Side-chain changes in a minibinder against a bacterial polymerase beta domain protein

The target is a bacterial protein annotated as a polymerase beta domain region protein, and the sequence used may be one domain of it: MISKEVLNEVKNRLIATYNPIAIYLFGSYAWGSPTKDSDLDLLIVVDQSEEKSYKRPIAGYKALRGLDISKDIIIYTKKEFDSKTNDVSTLGYKIKKDGKVLYARA

The starting design is a 74-residue minibinder: LFNEKIRRLIERARASKSPREKGRLLKQIIREISRAVEAAGPPNPDELFDRLVAEAFRLAGVKEDDDYDPLANQ

Structure prediction before any mutation:
């Protein structure tokens, strides 16, 4: 179980790191029954990125160090996220449908 | 240098013929290195993390100009 205080800190650190459009929770914390060992599955949506997709999570792992949580971090651009939510077989579609919004920019 | 799980992921990434699969494996490698660095608790964890990621990518055959992102063709 992850406390509301820890989740809020995760949100704040990721906002500071990525200046995102949105942060979604997915996996067991969104649609399952999380255990102590469950990953906090995070999708961060950003306006644009100059980094190759597989490198984007590095900054997030650094930012969340010390919170004593298991985490899995994925970064999509808005364009990538929109393209993935149109295909019902993708993780992006499931996150859009069943994910929990941790943060959304106004 | 790397635990067994990370070594197996590196081997799989190096052998992968699919840019999408390789990109997925590279993300898993980063995640597992982050876990290992956090568990070890070194004095300069960000520096160690960067060095281990760079070494893992080298061993996995990552080329500077290649894009292994499954989303690259979207």
């Amino acid at each position: 179980m992850i406390s509301k205080e820890v989740l809020n800190e995760v949100k704040n650190r990721l906002i500071a790191t990525y200046n995102p459009i949105a942060i979604y929770l997915f996996g067991s914390y969104a649609w399952g029954s999380p255990t102590k060992d469950s990953d906090l599955d995070l999708l961060i949506v950003v306006d644009q990125s100059e980094e190759k997709s597989y490198k984007r999570p590095i900054a997030g792992y650094k930012a969340l160090r010390g919170l004593d949580i298991s985490k899995d971090i994925i970064i999509y651009t808005k364009k990538e996220f929109d393209s993935k939510t149109n295909d019902v077989s993708t993780l992006g579609y499931k996150i859009k449908k069943d994910g929990k919004v941790l943060y959304a920019r106004a | 240098l790397f635990n067994e799980k990370i070594r197996r992921l590196i081997e799989r990434a190096r052998a992968s013929k699919s840019p999408r699969e390789k990109g997925r494996l590279l993300k898993q490698i980063i995640r597992e290195i982050s876990r290992a660095v956090e568990a070890a608790g070194p004095p300069n964890p960000d520096e160690l993390f960067d060095r281990l990621v760079a070494e893992a990518f080298r061993l996995a055959g990552v080329k500077e100009d290649d894009d292994y992102d499954p989303l690259a063709n979207q």

The site centres on a helical stretch of the target, where Y54, I58 and Y61 offer a largely nonpolar surface beside the basic K62 and R65. Nearby lie the charged D39, K71 and D72, and a further patch includes I74, Y76 and K84. The binder meets this site with its second and third helices and its C-terminal loop. All structures and binding outcomes here come from computational prediction rather than measurement. Each variant is made from the baseline, the best design up to that point.

1. Carrying L26->G/D46->N/D50->P/D67->I, the binder is predicted to interact far more weakly than the baseline. The variant cannot be placed reliably on the target, so its contacts are unknown. Originally, L26 rests against target Y54, while D46 and D50 pair with target R65 and K62. Removing these charges while putting glycine and proline into helices may harm both interface and fold.

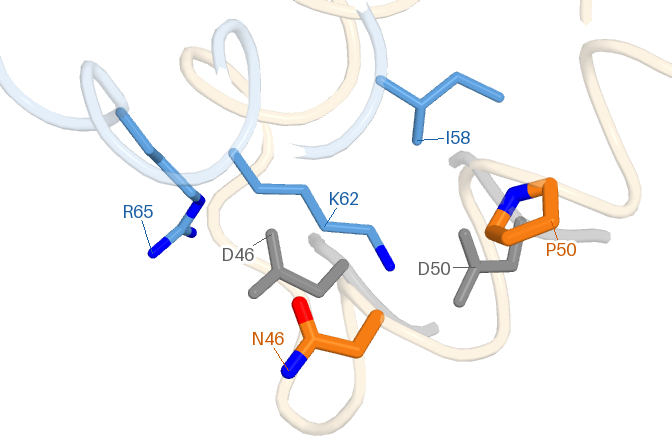
D46->N and D50->P are shown near target I58, K62 and R65, with old side chains gray, new ones orange and target residues blue. Only one of the repeated predictions is pictured each time, with dashes for its possible hydrogen bonds; the discussion ignores those that don't recur across predictions.

2. After L26->A/F49->P/D65->N, the modelled binder holds the target far more loosely than the baseline does. F49 spans target I58, Y61 and K62, whereas proline reaches only K62, and A26 scarcely meets target Y54. N65 gains a backbone hydrogen bond to target K52 as binder D66 loses its own. Reduced nonpolar contact and a disturbed third helix are likely causes.

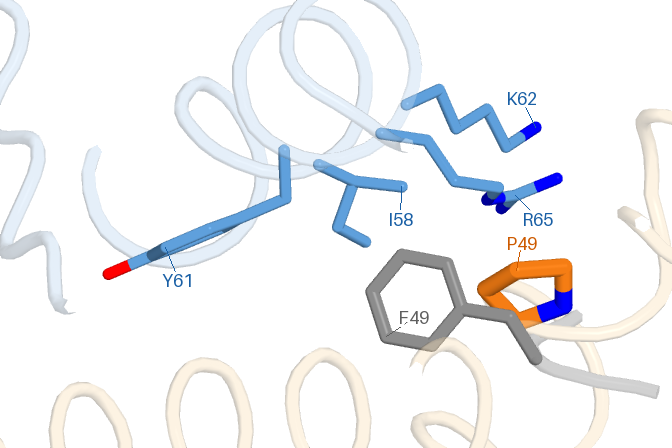
F49->P is shown with target I58, Y61, K62 and R65.

3. In silico, L26->W/K27->I/P45->Y/F57->V should leave affinity about the same. The pose shifts, with W26 still against target Y54 and now hydrogen bonding to its backbone. Position 27 moves from target Y54 to D72 and I74, Y45 reaches target K62 as well as R65, and V57 keeps target Y54 but loses K55. Gains and losses may cancel.

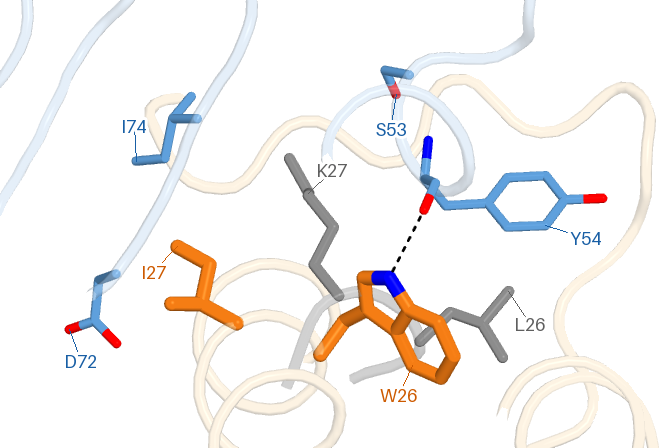
K27->I and L26->W are shown with target S53, Y54, D72 and I74.

4. The modelled interface after E38->P/D46->P/L71->H is plausibly as stable as before. The prolines give up salt bridges to target K71 and R65, although the P38 backbone bonds to R65. H71 lies against target I74 and Y76, and binder K27 replaces R31 as the partner of target D72. The lost bridges appear replaceable in this setting.

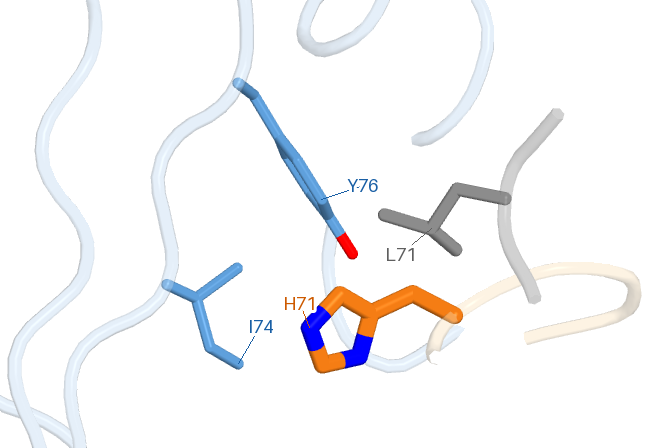
L71->H is shown with target I74 and Y76, the old binder superimposed on the new pose.

5. Carrying A72->D, the binder forms a predicted interaction that roughly matches the baseline's. The alanine has no consistent contact, and the aspartate only grazes target I74, Y76 and L91, none of which complements its charge. Binder L71 loses contact with target Y76 at no evident net cost.

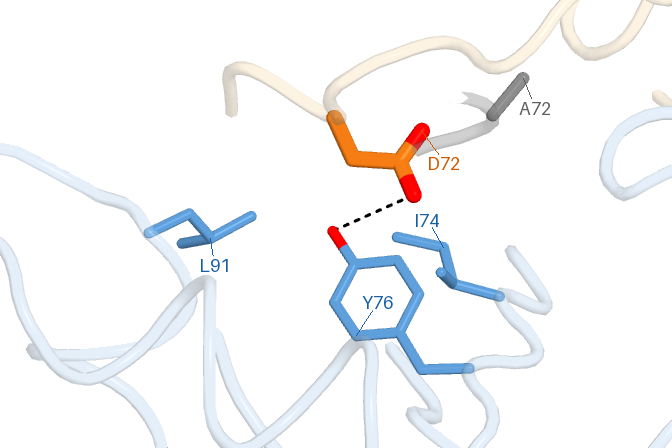
A72->D is shown with target I74, Y76 and L91, the old binder superimposed on the new pose.

6. After R35->K/V37->A/F49->I/K63->Q, the binder is expected to hold on more loosely than the baseline does. K35 does not maintain the arginine's salt bridge to target D39, and I49 keeps target K62 but loses I58 and Y61. Neither A37 nor Q63 engages the target, and the loop's backbone bonds to target K52 disappear. Shorter reach at positions 35 and 49 is a reasonable explanation.

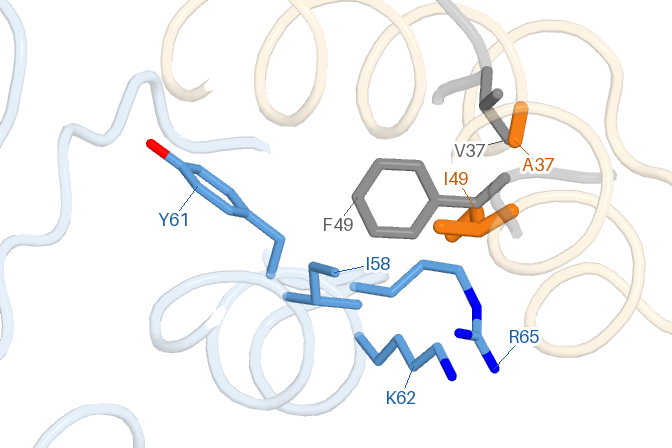
F49->I and V37->A are shown with target I58, Y61, K62 and R65.

7. In silico, P70->A should not appreciably alter affinity. The proline makes no lasting contact, whereas alanine, which has a free amide NH, forms a backbone hydrogen bond to target S53. Greater loop flexibility may offset that bond. The starting design remains the baseline.

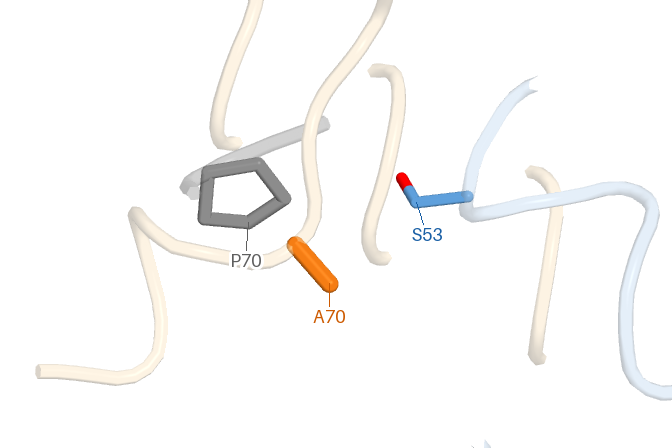
P70->A is shown with target S53.

8. The modelled interface after K27->H/R31->K/P70->A is plausibly more stable. Position 27 leaves target Y54 to lie against P57 and hydrogen bond to the I73 backbone. K31 retains the arginine's contacts with target Y61 and D72 and adds a salt bridge to D39, so its charge serves both carboxylates. A70 only brushes target S53 and is neutral alone, which points to positions 27 and 31 without separating them. This variant becomes the baseline.

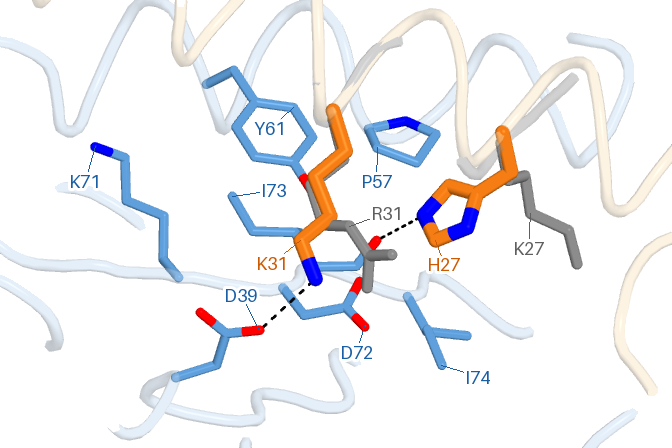
R31->K and K27->H are shown with target D39, P57, Y61, D72 and I73.

9. Carrying V37->L, the binder is predicted to interact about as strongly as the baseline. Valine just reaches target R65, and leucine makes no persistent contact, suggesting that this marginal contact contributes little.

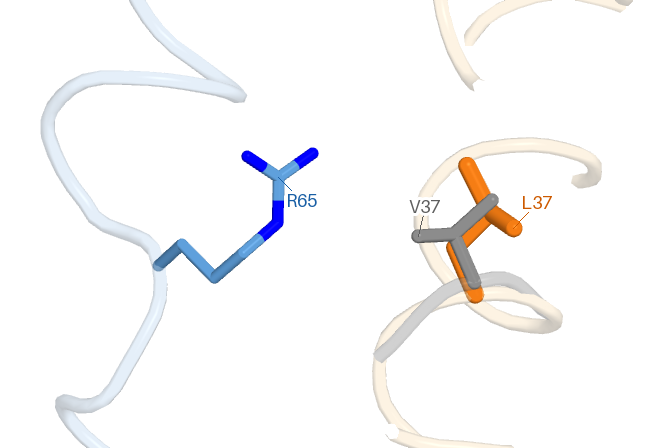
V37->L is shown with target R65.

10. After D50->M/D65->I/D66->L, the computed hold on the target is far looser than the baseline's. M50 exchanges a salt bridge with target K62 for contact with I58, the loop positions lose their glancing contact with target K52, and binder E38 loses its bond to the target G66 backbone. Removing three negative charges near target lysines probably costs more than the added nonpolar contact returns.

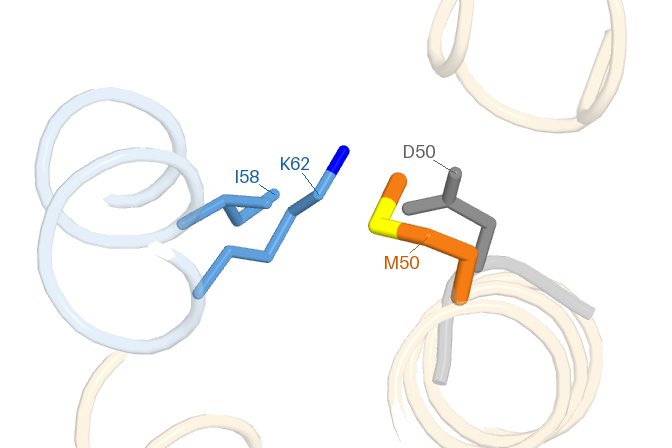
D50->M is shown with target I58 and K62.

11. In silico, H27->R/K31->Y/N73->W should lower affinity. Y31 lies across target D39, Y61, K71 and D72 and hydrogen bonds to D39, but cannot form the lysine's salt bridges. R27 takes over the pairing with target D72, and W73 meets target Y76. Binder R35 also loses its bridge to target D39, and leaving that acid without a charged partner may explain the decline.

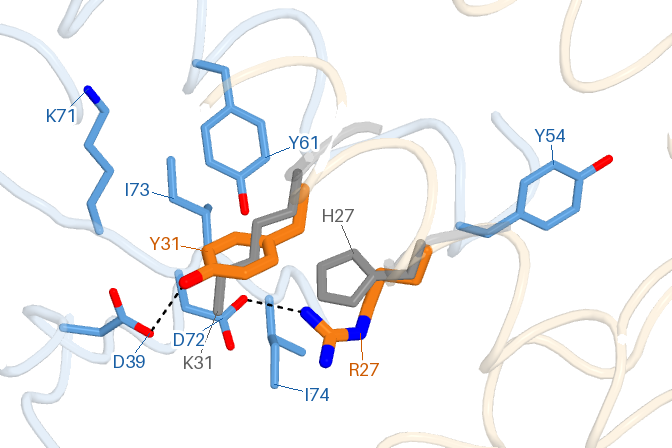
K31->Y and H27->R are shown with target D39, Y61, K71, D72 and I74.

12. The modelled interface after S34->A/F49->W/N73->T is plausibly far less stable. A34 still meets target Y61, and W49 still covers target I58, Y61 and K62. Position 73 loses a faint contact with target K84, and binder E38 no longer rests on target R65. The larger indole may fit poorly, but the contacts do not explain so large a drop.

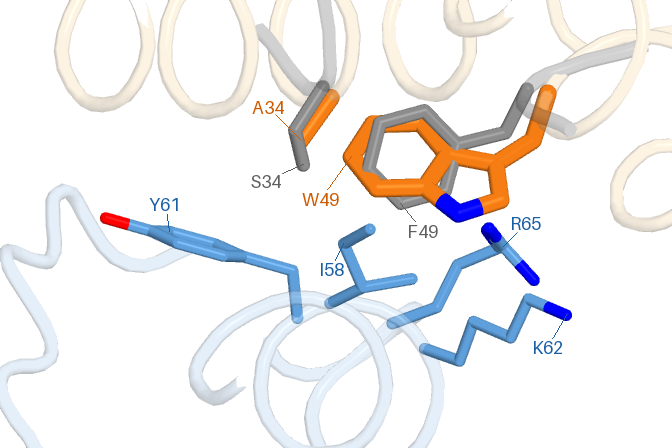
F49->W and S34->A are shown with target I58, Y61, K62 and R65.

13. Carrying E38->G/F49->Y/D65->T/D69->G, the binder forms a much weaker predicted interaction than the baseline. G38 loses the glutamate's contacts with target R65, G66 and K71, and G69 loses a hydrogen bond to the target S53 backbone. Y49 and T65 keep their predecessors' partners. Since variant 4 tolerates losing E38, the cause may be cumulative, involving fewer acids, two flexible glycines and an added hydroxyl at position 49.

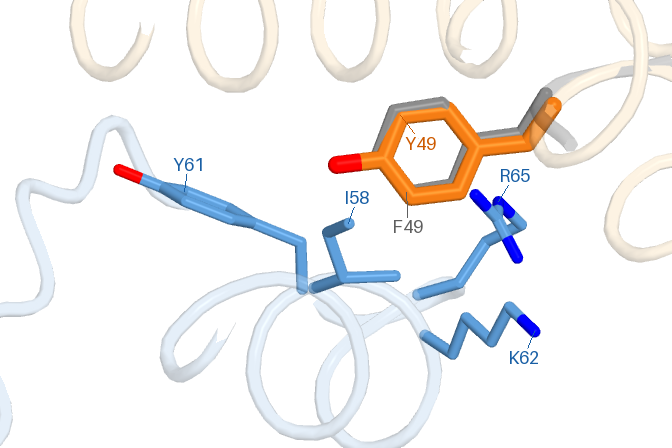
F49->Y is shown with target I58, Y61, K62 and R65.

14. After H27->F/S34->E/D46->E/D65->P, the binder is expected to grip less tightly than the baseline. F27 spreads over target Y54, P57, I73 and I74 but lacks the histidine's hydrogen bond. E34 pairs with target R65 and K71, E46 switches its salt bridge from target R65 to K62, and P65 sits clear of the target. Binder F49 loses target Y61, so the new pairings may come at the expense of central packing.

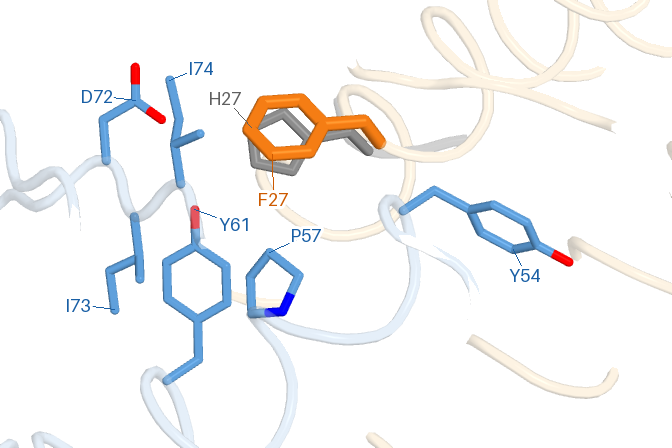
H27->F is shown with target Y54, P57, I73 and I74.

15. In silico, F57->P/D69->N/A70->Q/N73->V should have little effect on affinity. The new proline keeps target Y54 but not K55. Positions 69 and 70 move from target S53 towards K84, which bonds to the N69 backbone, and V73 finds a nonpolar partner in target L91. These gains may balance the loss of binder H27's contacts with target P57 and I73.

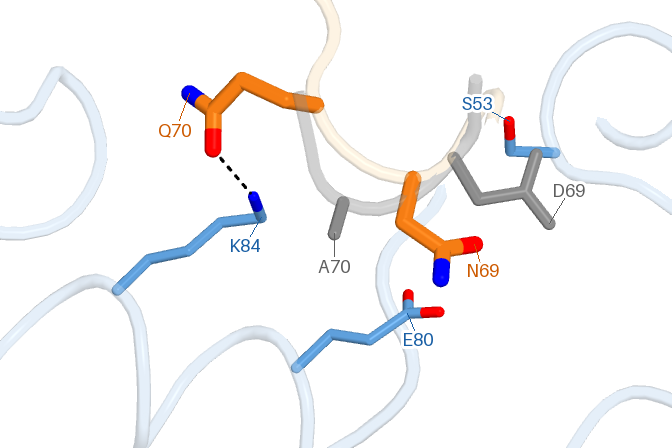
D69->N and A70->Q are shown with target S53, E80 and K84, the old binder superimposed on the new pose.

16. The modelled interface after S34->N is plausibly more stable. Asparagine preserves the serine's contact with target Y61, and its longer amide side chain hydrogen bonds to target R65, which also gains a salt bridge from binder E38. Better engagement of this arginine appears to outweigh H27's lost contacts with target P57 and I73 and E38's lost bond to target G66. The change is carried into the new baseline.

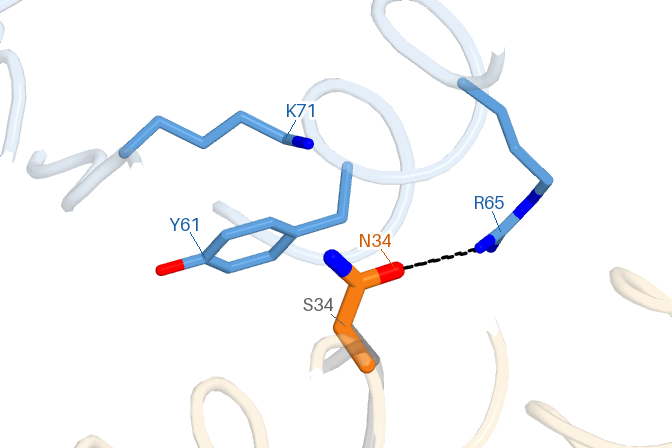
S34->N is shown with target Y61, R65 and K71.

17. Carrying L26->Y/D46->E/L71->M, the binder is predicted to interact more weakly than the baseline. Y26 and E46 retain the earlier contacts with target Y54, K62 and R65. L71 sits against target S53, Y76 and E80, whereas methionine merely skims I74 and Y76. Looser loop packing is the most visible candidate, though it is not isolated.

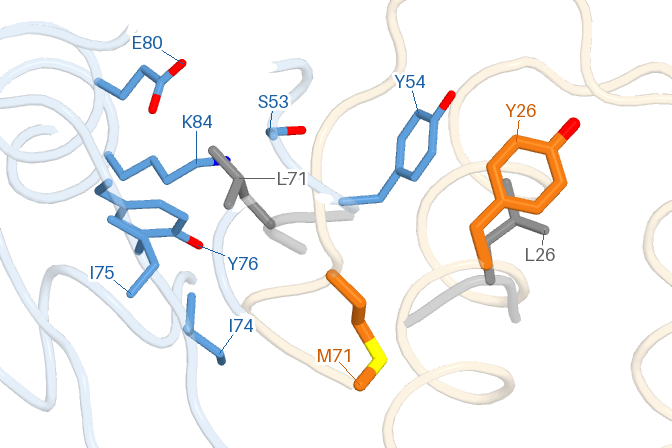
L71->M and L26->Y are shown with target S53, Y54, I74, Y76 and E80.

18. After V37->E, the modelled binder holds on far more loosely than the baseline does. Glutamate, like valine, hardly reaches target R65, yet that arginine loses its salt bridges to binder E38 and D46 and trades contact with binder P45 for F49. The extra acid seems to disrupt an existing network without supplying a bridge of its own.

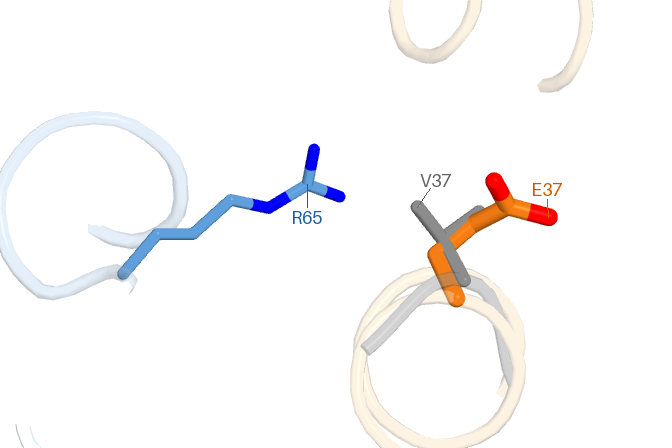
V37->E is shown with target R65.

19. In silico, I30->T/D69->P/L71->P/A72->D should raise affinity. T30 keeps target Y61 but loses I58, and P69 remains at the fringe of target S53. P71 now rests on target I74 and bonds through its backbone to Y76. Binder D72 forms a salt bridge with target K84 and a main-chain hydrogen bond with target L91. Because A72->D alone is neutral on the starting design, the prolines may shape the loop so that the aspartate finds a partner. All four changes are kept.

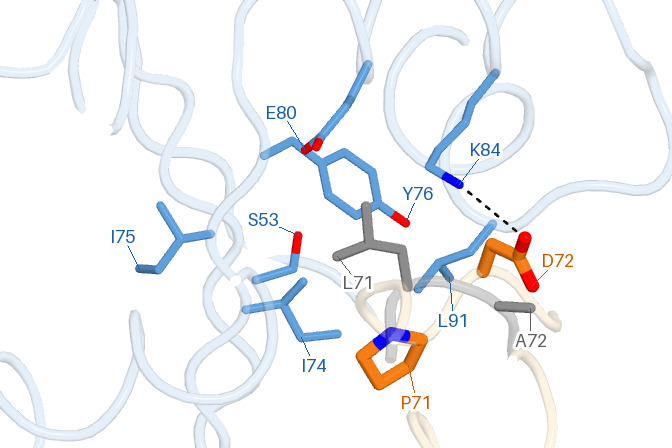
L71->P and A72->D are shown with target I74, Y76, K84 and L91.

Variant 19 is the best design overall, with a confidently modelled interface and far better predicted binding than the start. It combines K27->H/I30->T/R31->K/S34->N/D69->P/P70->A/L71->P/A72->D in the sequence: LFNEKIRRLIERARASKSPREKGRLLHQITKEINRAVEAAGPPNPDELFDRLVAEAFRLAGVKEDDDYPAPDNQ

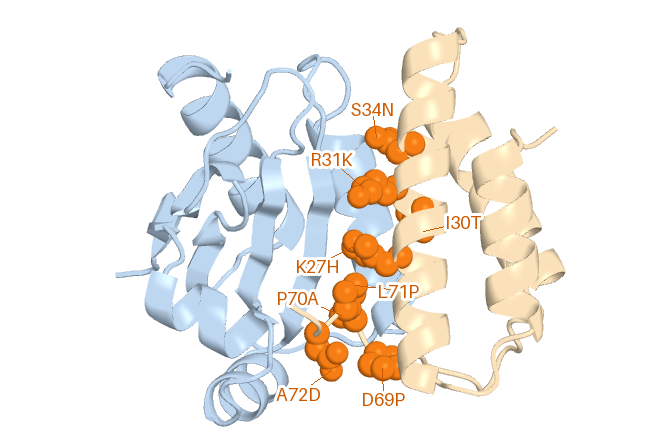
The final complex is shown with the target pale blue, the binder pale orange and side chains that differ from the start as orange spheres.

The predictions favor a nonpolar centre flanked by precisely placed charges. At the centre, binder F49 covers target I58, Y61 and K62, while binder L26, F57, V62 and Y68 gather around target Y54. Target D39 and D72 are best met by basic side chains at binder positions 31 and 35, with a hydrogen-bonding histidine at 27. Target K62, R65 and K71 are matched by acids at binder positions 38, 46 and 50 and a neutral amide at 34, the only change to improve predicted binding by itself. In the loop, the models favor prolines at 69 and 71 together with an aspartate at 72 that reaches target K84.

The predictions argue most directly against glutamate at binder position 37, despite the nearby target arginine. They also discourage replacing F49, even with another aromatic residue, removing the charge of D50 or D65, and shrinking L26, although each of these is tested only alongside other changes.